# Fitting a minibinder to ribosomal protein L22

The surface this binder covers is mostly helical, with a few strand and loop residues alongside, and it mixes nonpolar side chains with arginines and lysines. It belongs to 50S ribosomal protein L22 from the Patescibacteria group.

Target sequence, possibly a single domain: MFKESVYNDKNIQISPRKLRLLVETSKKLTVLSALSKLKFTNTKSARVLVKAIETAIATAKNNYNLIPETLKFTSFIVNEGPKTKRTDKSHGSRFARGIIIRRHSRLNMTVKGQIK

Starting minibinder, 73 residues: NYLEELKEEAREYKELLRELIELLKMVIRKSIANGGATEEDRGMIEFLTTAITLTIREIMRVEIEIEEEEANQ

Here is the predicted structure of the unmutated complex.
């Protein structure tokens, strides 16, 4: 018997295009294989995905009694999230200000695995 | 300000590309030192190669957008 577990994060402070690069490389792997490779990669985007995957594994194991070794991605999707504006104070903070747009991502992940 | 945002995006992708290439070199050096790639090494090489390919495609798209934006100014 298989069940699904859902993970959502609506406010990841990494642009969708950057985050999506690693999502696309990961989603055809098993959940544990993707976790291992992302831990080795250890970029900022990779560390965000590691946290998300570890949370999804914990939820699947604790709430749905799924076997982690059987987990596979059913969906793994990055969408546009909210944008924030920041004042750039790095140069000429008293007389010159720039505006920096920080793009955020929404991450939706569904994993499916066998019940113990 | 749009042109400057594109140029900053390109710089960020190029920095990511550099990081991924260094990681790929590390895995290849380990496989040579060990007298051949393990199955784990082959999986990591495939993973990093895919990420590099996608990053290069993003760089190409942004560079084309920069060229078009500069031509309109």
């Amino acid at each position: 018997m298989f069940k699904e577990s859902v993970y959502n994060d609506k406010n990841i402070q990494i642009s969708p295009r950057k985050l999506r690069l690693l999502v696309e490389t990961s989603k055809k792997l098993t959940v544990l294989s993707a976790l291992s490779k992302l831990k080795f990669t250890n970029t900022k985007s990779a560390r965000v995905l590691v946290k998300a995957i570890e949370t999804a594994i914990a939820t699947a194991k604790n709430n749905y009694n799924l076997i982690p070794e059987t987990l596979k991605f059913t969906s793994f999707i990055v969408n546009e999230g909210p944008k924030t504006k920041r004042t750039d104070k790095s140069h000429g903070s008293r007389f010159a200000r720039g505006i920096i747009i920080r793009r955020h991502s929404r991450l939706n992940m569904t994993v499916k695995g066998q019940i113990k | 300000n749009y042109l400057e945002e594109l140029k900053e995006e390109a710089r960020e992708y190029k920095e990511l590309l550099r990081e991924l290439i260094e990681l790929l070199k590390m895995v290849i050096r380990k496989s040579i030192a060990n007298g051949g790639a393990t199955e784990e090494d082959r999986g990591m090489i495939e993973f990093l190669t895919t990420a590099i390919t996608l990053t290069i495609r993003e760089i190409m798209r942004v560079e084309i957008e920069i060229e078009e934006e500069e031509a309109n100014q």

Every structure and outcome here is computed rather than measured, so even a plausible effect on binding remains a prediction. Each step makes swaps in the running best, initially the starting design. Target residues are marked as such, and all others are the binder's.

## Phe47→Asp/Thr50→His

Is Phe47→Asp/Thr50→His likely to gain or lose affinity? It is likely to lose a great deal, and is dropped. In helix 2, Phe47 nestles among target Thr25, Ser26, Leu29, Lys37 and Leu38, while Thr50 meets target Thr25. The variant cannot be placed reliably. Burying a charge where the ring sat is probably costly, though His50 may contribute.

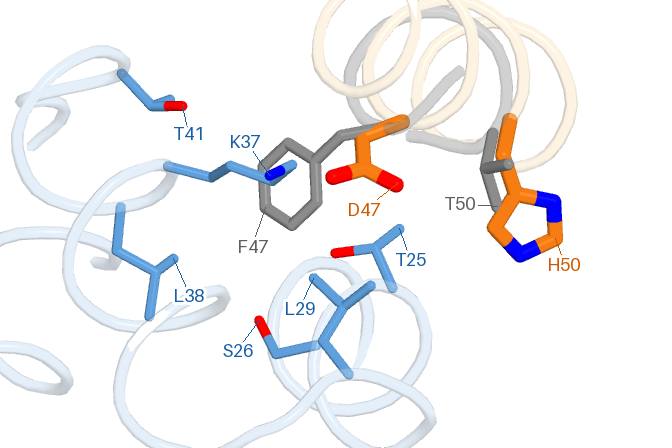
Phe47→Asp/Thr50→His is overlaid on the earlier pose, with old side chains gray, new ones orange, and target residues, including Thr25, Leu29 and Leu38, blue. Throughout, dashed lines are the polar contacts of just the one model drawn; the text follows the consensus of the predictions, so the two can differ.

## Asn1→Ser/Glu8→Gln

Does Asn1→Ser/Glu8→Gln improve affinity? Yes, predicted affinity improves, and both swaps enter the running best. Neither loop position 1 nor position 8 in helix 1 touches the target steadily, before or after. Leu54 gains contact with target Leu21, but the contacts offer no direct explanation.

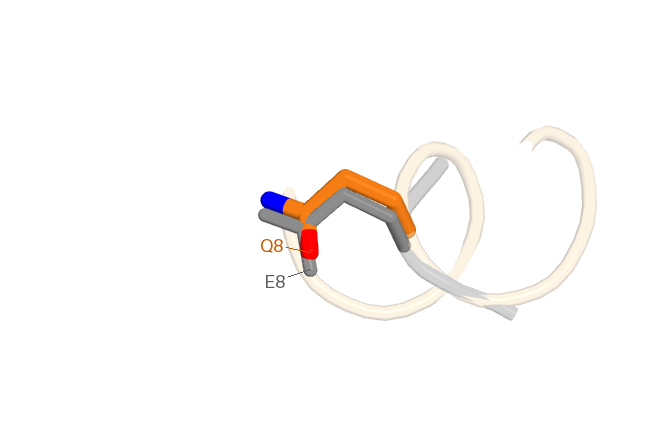
Glu8→Gln is shown with no target residue near enough to draw.

## Glu12→Lys/Phe47→Tyr

Does Glu12→Lys/Phe47→Tyr hold the target more firmly than the running best? No, the predicted hold is weaker, so neither swap stays. Lys12, in helix 1, replaces a salt bridge to target Lys18 with a glancing contact between like charges. Tyr47 hydrogen-bonds to target Thr25 and Ser26 but loses target Leu38. Either change could be responsible.

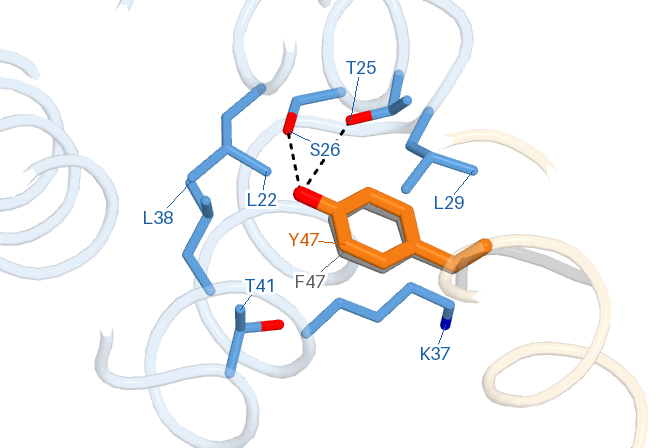
Phe47→Tyr is shown with target Thr25, Ser26, Leu29, Lys37 and Leu38.

## Val27→Ala/Leu54→Gln

Should Val27→Ala/Leu54→Gln raise or lower affinity? A large fall is predicted, and the pair is discarded. Val27 in helix 1 reaches target Phe40, which the shorter alanine no longer does steadily. Gln54 in helix 2 still meets target Leu21, but brings a polar amide to a greasy side chain. Both swaps plausibly weaken nonpolar packing.

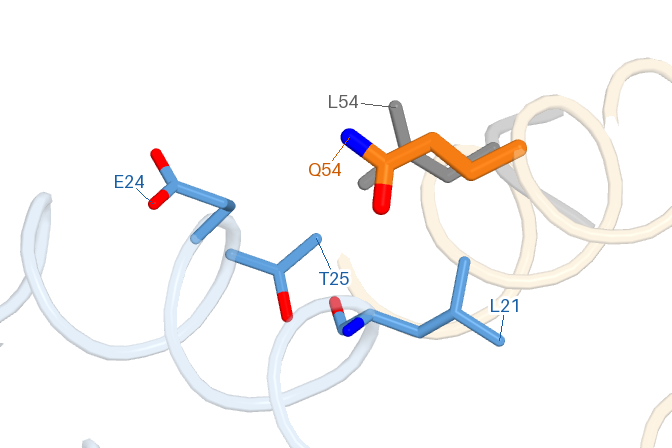
Leu54→Gln appears beside target Leu21, Glu24 and Thr25.

## Glu12→Asp/Gly43→Trp

Is affinity better with Glu12→Asp/Gly43→Trp? No, computed affinity drops sharply, and the running best stands. Beforehand, Glu12 pairs with target Lys18, and Gly43 in helix 2 grazes target Lys37. Afterward, no dependable binding arrangement emerges. Aspartate may be too short for the bridge, or tryptophan too bulky for glycine's space.

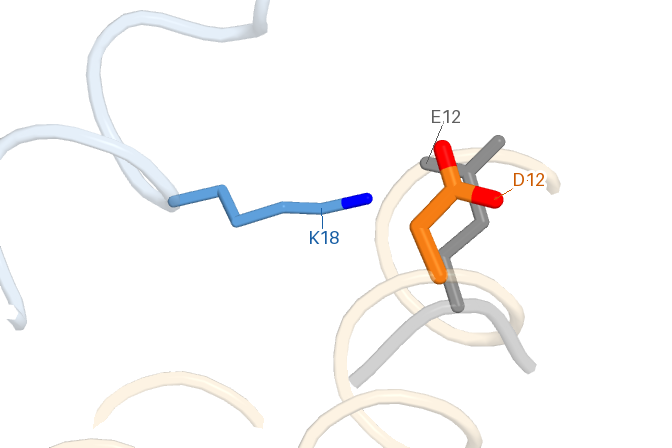
Glu12→Asp appears beside target Lys18.

## Glu5→Trp/Thr55→Trp

Does Glu5→Trp/Thr55→Trp tighten the grip? No, the modelled grip is about as firm, and neither swap is kept. In helix 1, Trp5 gives up a salt bridge to target Arg103. In helix 2, Thr55 only brushes target Leu21, whereas Trp55 lies against target Arg17, Lys18 and Leu21. Tyr13 gains target Arg17, and Leu54 loses target Leu21. Gains and losses may cancel.

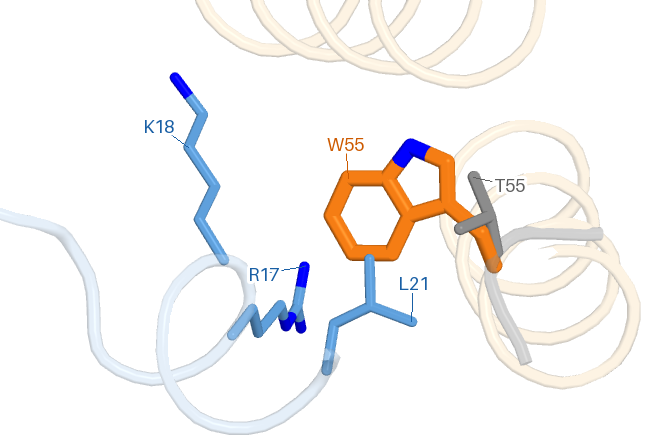
Thr55→Trp is shown with target Arg17, Lys18 and Leu21.

## Met26→Trp/Thr50→Val

Is affinity likely to rise or fall with Met26→Trp/Thr50→Val? It is likely to fall, so the pair is set aside. Position 26 in helix 1 still meets target Phe40, and position 50 still meets target Thr25. These unchanged partners leave the loss unexplained, although tryptophan's bulk or the missing threonine hydroxyl could matter.

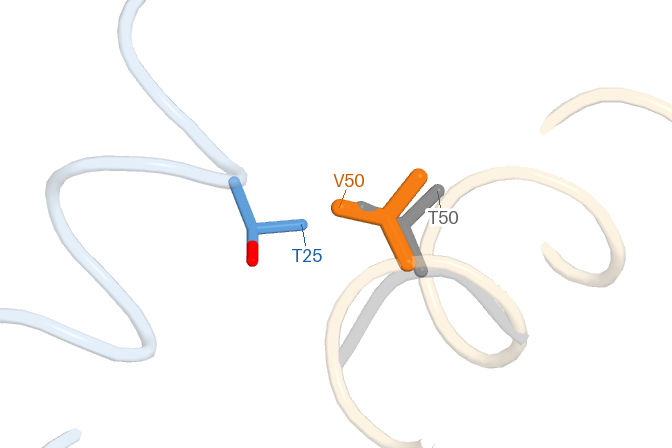
Thr50→Val appears beside target Thr25.

## Ser1→Asn/Leu23→Thr

Does Ser1→Asn/Leu23→Thr improve binding? No, predicted affinity drops, and Ser1 and Leu23 remain. The restored Asn1 has no steady partner on the target. Thr23 in helix 1 keeps leucine's contacts with target Phe40 and Thr41, but offers less nonpolar surface. Among other shifts, Glu12 loses its bridge to target Lys18, so the cause may be spread out.

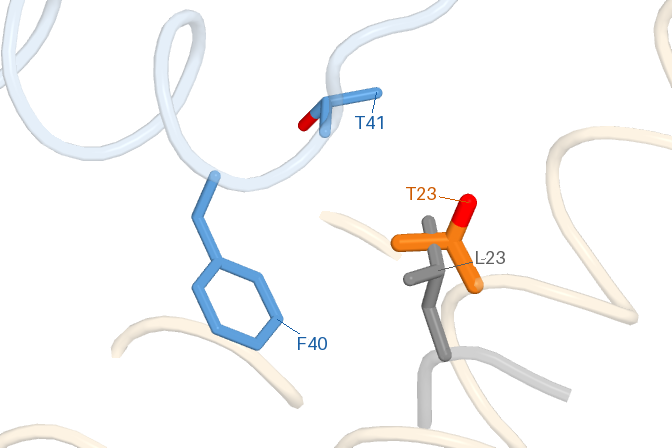
Leu23→Thr is shown with target Phe40 and Thr41.

## Tyr13→Ile/Ile64→Arg

Does Tyr13→Ile/Ile64→Arg leave the target more firmly bound? Yes, far more firmly in the prediction, and this becomes the running best. In helix 1, Tyr13 rests on target Leu21, whereas Ile13 rests on target Arg17. Nearby, Glu9 gains a hydrogen bond to target Ser15 and packing against target Arg17, while Glu5 reaches target Ile101. Leu23 loses target Phe40, and Leu54 loses target Leu21.

Removing the ring may let helix 1 settle differently. Position 64 in helix 2 has no steady target contact either way, but the effects of the two swaps cannot be separated.

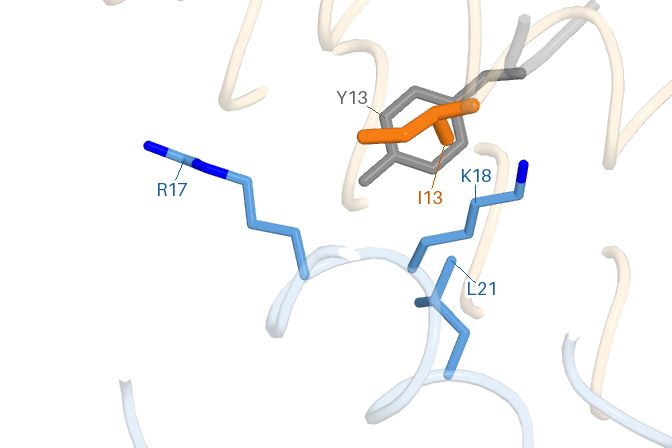
Tyr13→Ile is shown with target Arg17, Lys18 and Leu21.

## Met44→Gln/Ala51→Leu

Should Met44→Gln/Ala51→Leu gain or lose affinity? Probably neither: predicted affinity holds, and the running best is unchanged. Both swaps lie in helix 2. Gln44 keeps methionine's contact with target Phe40 but loses target Lys37. Leu51 extends alanine's reach from target Thr25 to target Leu21 and Leu22, perhaps compensating.

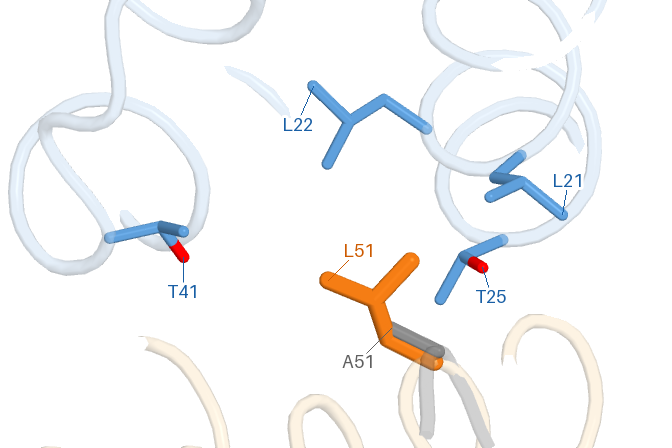
Ala51→Leu appears with target Leu21, Leu22, Thr25 and Thr41.

## Glu9→Tyr/Ala51→Leu

Does affinity improve with Glu9→Tyr/Ala51→Leu? No, computed affinity is about level, and the pair is not adopted. Tyr9 leans on target Arg17 and Lys18, giving up glutamate's hydrogen bond to target Ser15 and salt bridges to target Arg17 and Arg103. Leu51 again adds target Leu21 and Leu22. New packing may offset the lost polar bonds, but Leu51 is not tested alone.

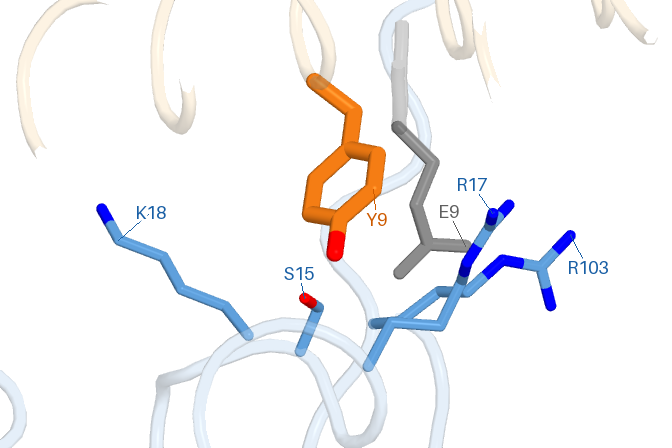
Glu9→Tyr is shown with target Ser15, Arg17, Lys18 and Arg103.

## Leu23→Ile/Ala37→Pro

Is the target held more firmly after Leu23→Ile/Ala37→Pro? No, about as firmly by prediction, so neither swap carries forward. Ile23 keeps leucine's contact with target Thr41 and adds target Phe40, while loop position 37 still lacks a steady contact. Position 23 seems to tolerate a similarly sized nonpolar side chain.

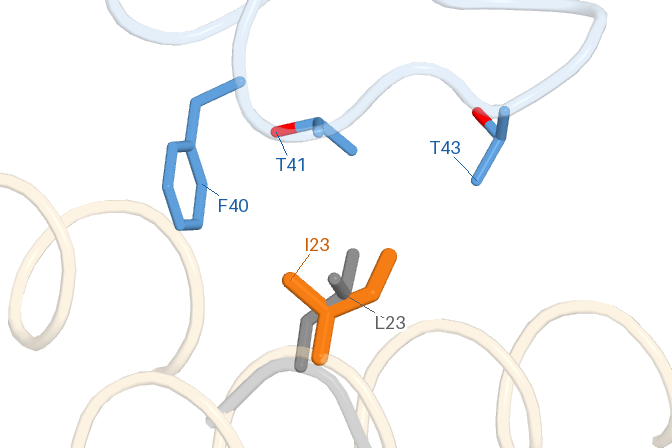
Leu23→Ile appears with target Phe40, Thr41 and Thr43.

## Ile13→Met/Thr38→Ser

Is Ile13→Met/Thr38→Ser likely to strengthen or weaken binding? Neither is expected, and the running best stays. Met13 only skims target Arg17 and Leu21, and Glu9 loses its bridge to target Arg103. Loop position 38 makes no lasting contact in either form. Isoleucine's packing against target Arg17 therefore seems dispensable.

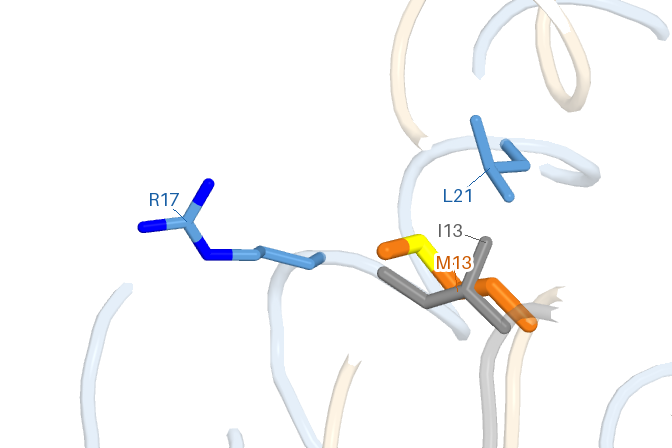
Ile13→Met appears beside target Arg17 and Leu21.

## Phe47→Tyr/Glu58→Asp

Does Phe47→Tyr/Glu58→Asp raise affinity? No, modelled affinity drops, and both swaps are discarded. Tyr47 hydrogen-bonds to target Ser26 but again loses target Leu38, suggesting that its hydroxyl shifts the ring. In helix 2, the shorter Asp58 keeps target Leu21 but loses glutamate's packing and salt bridge with target Arg17. Either loss could count.

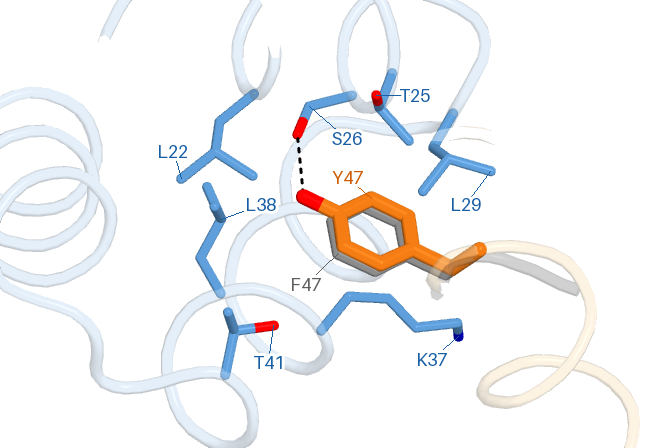
Phe47→Tyr appears among target Thr25, Ser26, Leu29, Lys37 and Leu38.

## Leu16→Ala/Phe47→Asn

Does Leu16→Ala/Phe47→Asn give a firmer hold? No, the predicted hold is far weaker, and the pair is dropped. Leu16 in helix 1 lies against target Lys18 and Thr43, while Phe47 fills the site around target Leu29 and Leu38. The variant has no trustworthy placement, plausibly because both helices lose nonpolar bulk at once.

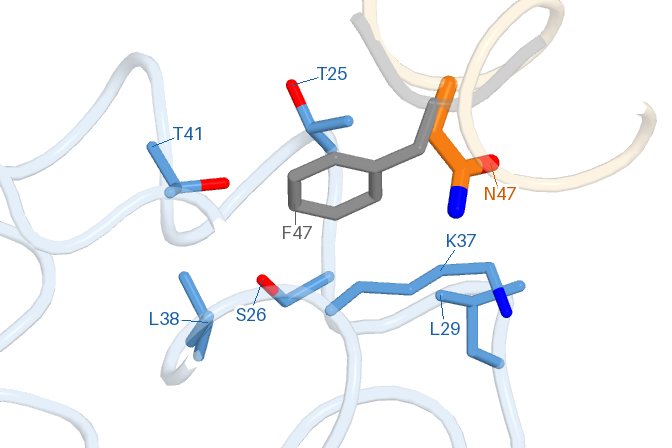
Phe47→Asn is overlaid on the earlier pose, with target Thr25, Leu29, Lys37 and Leu38.

## Leu16→Trp/Glu65→Trp

Would Leu16→Trp/Glu65→Trp gain or lose affinity? It is predicted to lose heavily, and is not kept. Trp16 retains target Lys18 and Thr43 and adds target Leu22, but Glu9, Glu19 and Glu58 lose contacts, possibly through crowding. In helix 2, Trp65 trades a salt bridge with target Arg17 for a faint touch.

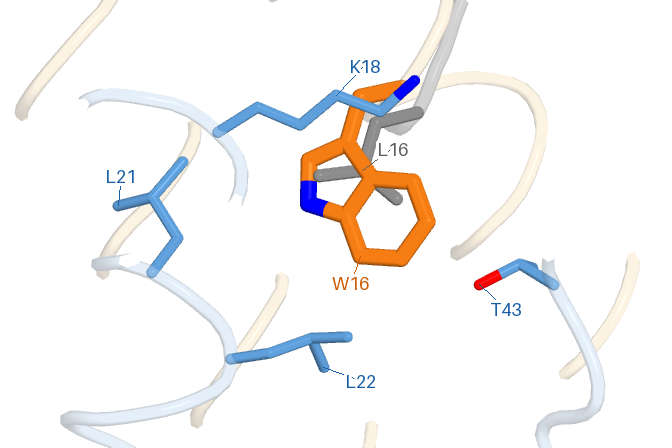
Leu16→Trp is shown with target Lys18, Leu21, Leu22 and Thr43.

## Asn1→Ser/Glu8→Gln/Tyr13→Ile/Ile64→Arg

The best design overall carries these four swaps. It is predicted to bind far better than the start, with a confidently modelled interface.

Final sequence: SYLEELKQEAREIKELLRELIELLKMVIRKSIANGGATEEDRGMIEFLTTAITLTIREIMRVEREIEEEEANQ

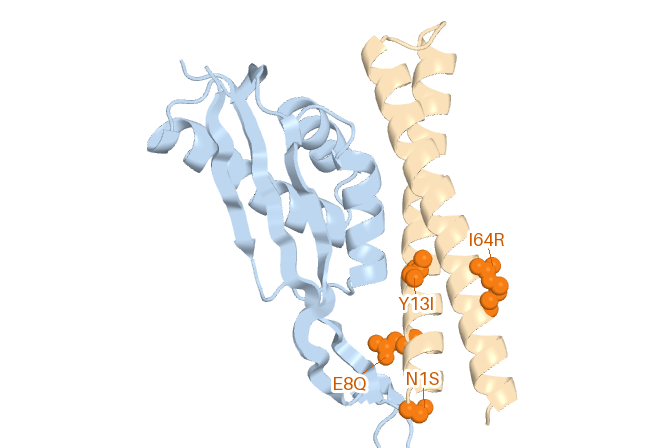
The final complex shows the target in pale blue and the binder in pale orange, with side chains that differ from the start as orange spheres.

## What this target wants

The predictions favor nonpolar packing against the target's helices: Phe47 in the site around target Leu29 and Leu38, Met26, Val27 and Met44 against target Phe40, leucine or isoleucine at position 23 by target Thr41, and Leu16 by target Lys18 and Thr43. Thr50 and Ala51 cover target Thr25.

They also favor glutamates facing the basic patch. Glu9, Glu58 and Glu65 pair with target Arg17, and Glu5 with target Lys83 and Arg103, although aromatics at 5 or 9 are tolerated alongside added packing elsewhere. In the final model, Gln8 hydrogen-bonds to the backbone of target Ile101. Position 13 accepts isoleucine or methionine.

Because the swaps come in pairs, the cautions are inferences. The predictions argue against polar groups at 47, even tyrosine's hydroxyl, and against polar replacements at 23 or 54. They also disfavor shrinking 16 or 27, placing tryptophan at 16, 26, 43 or 65, and replacing Glu12 or shortening Glu58.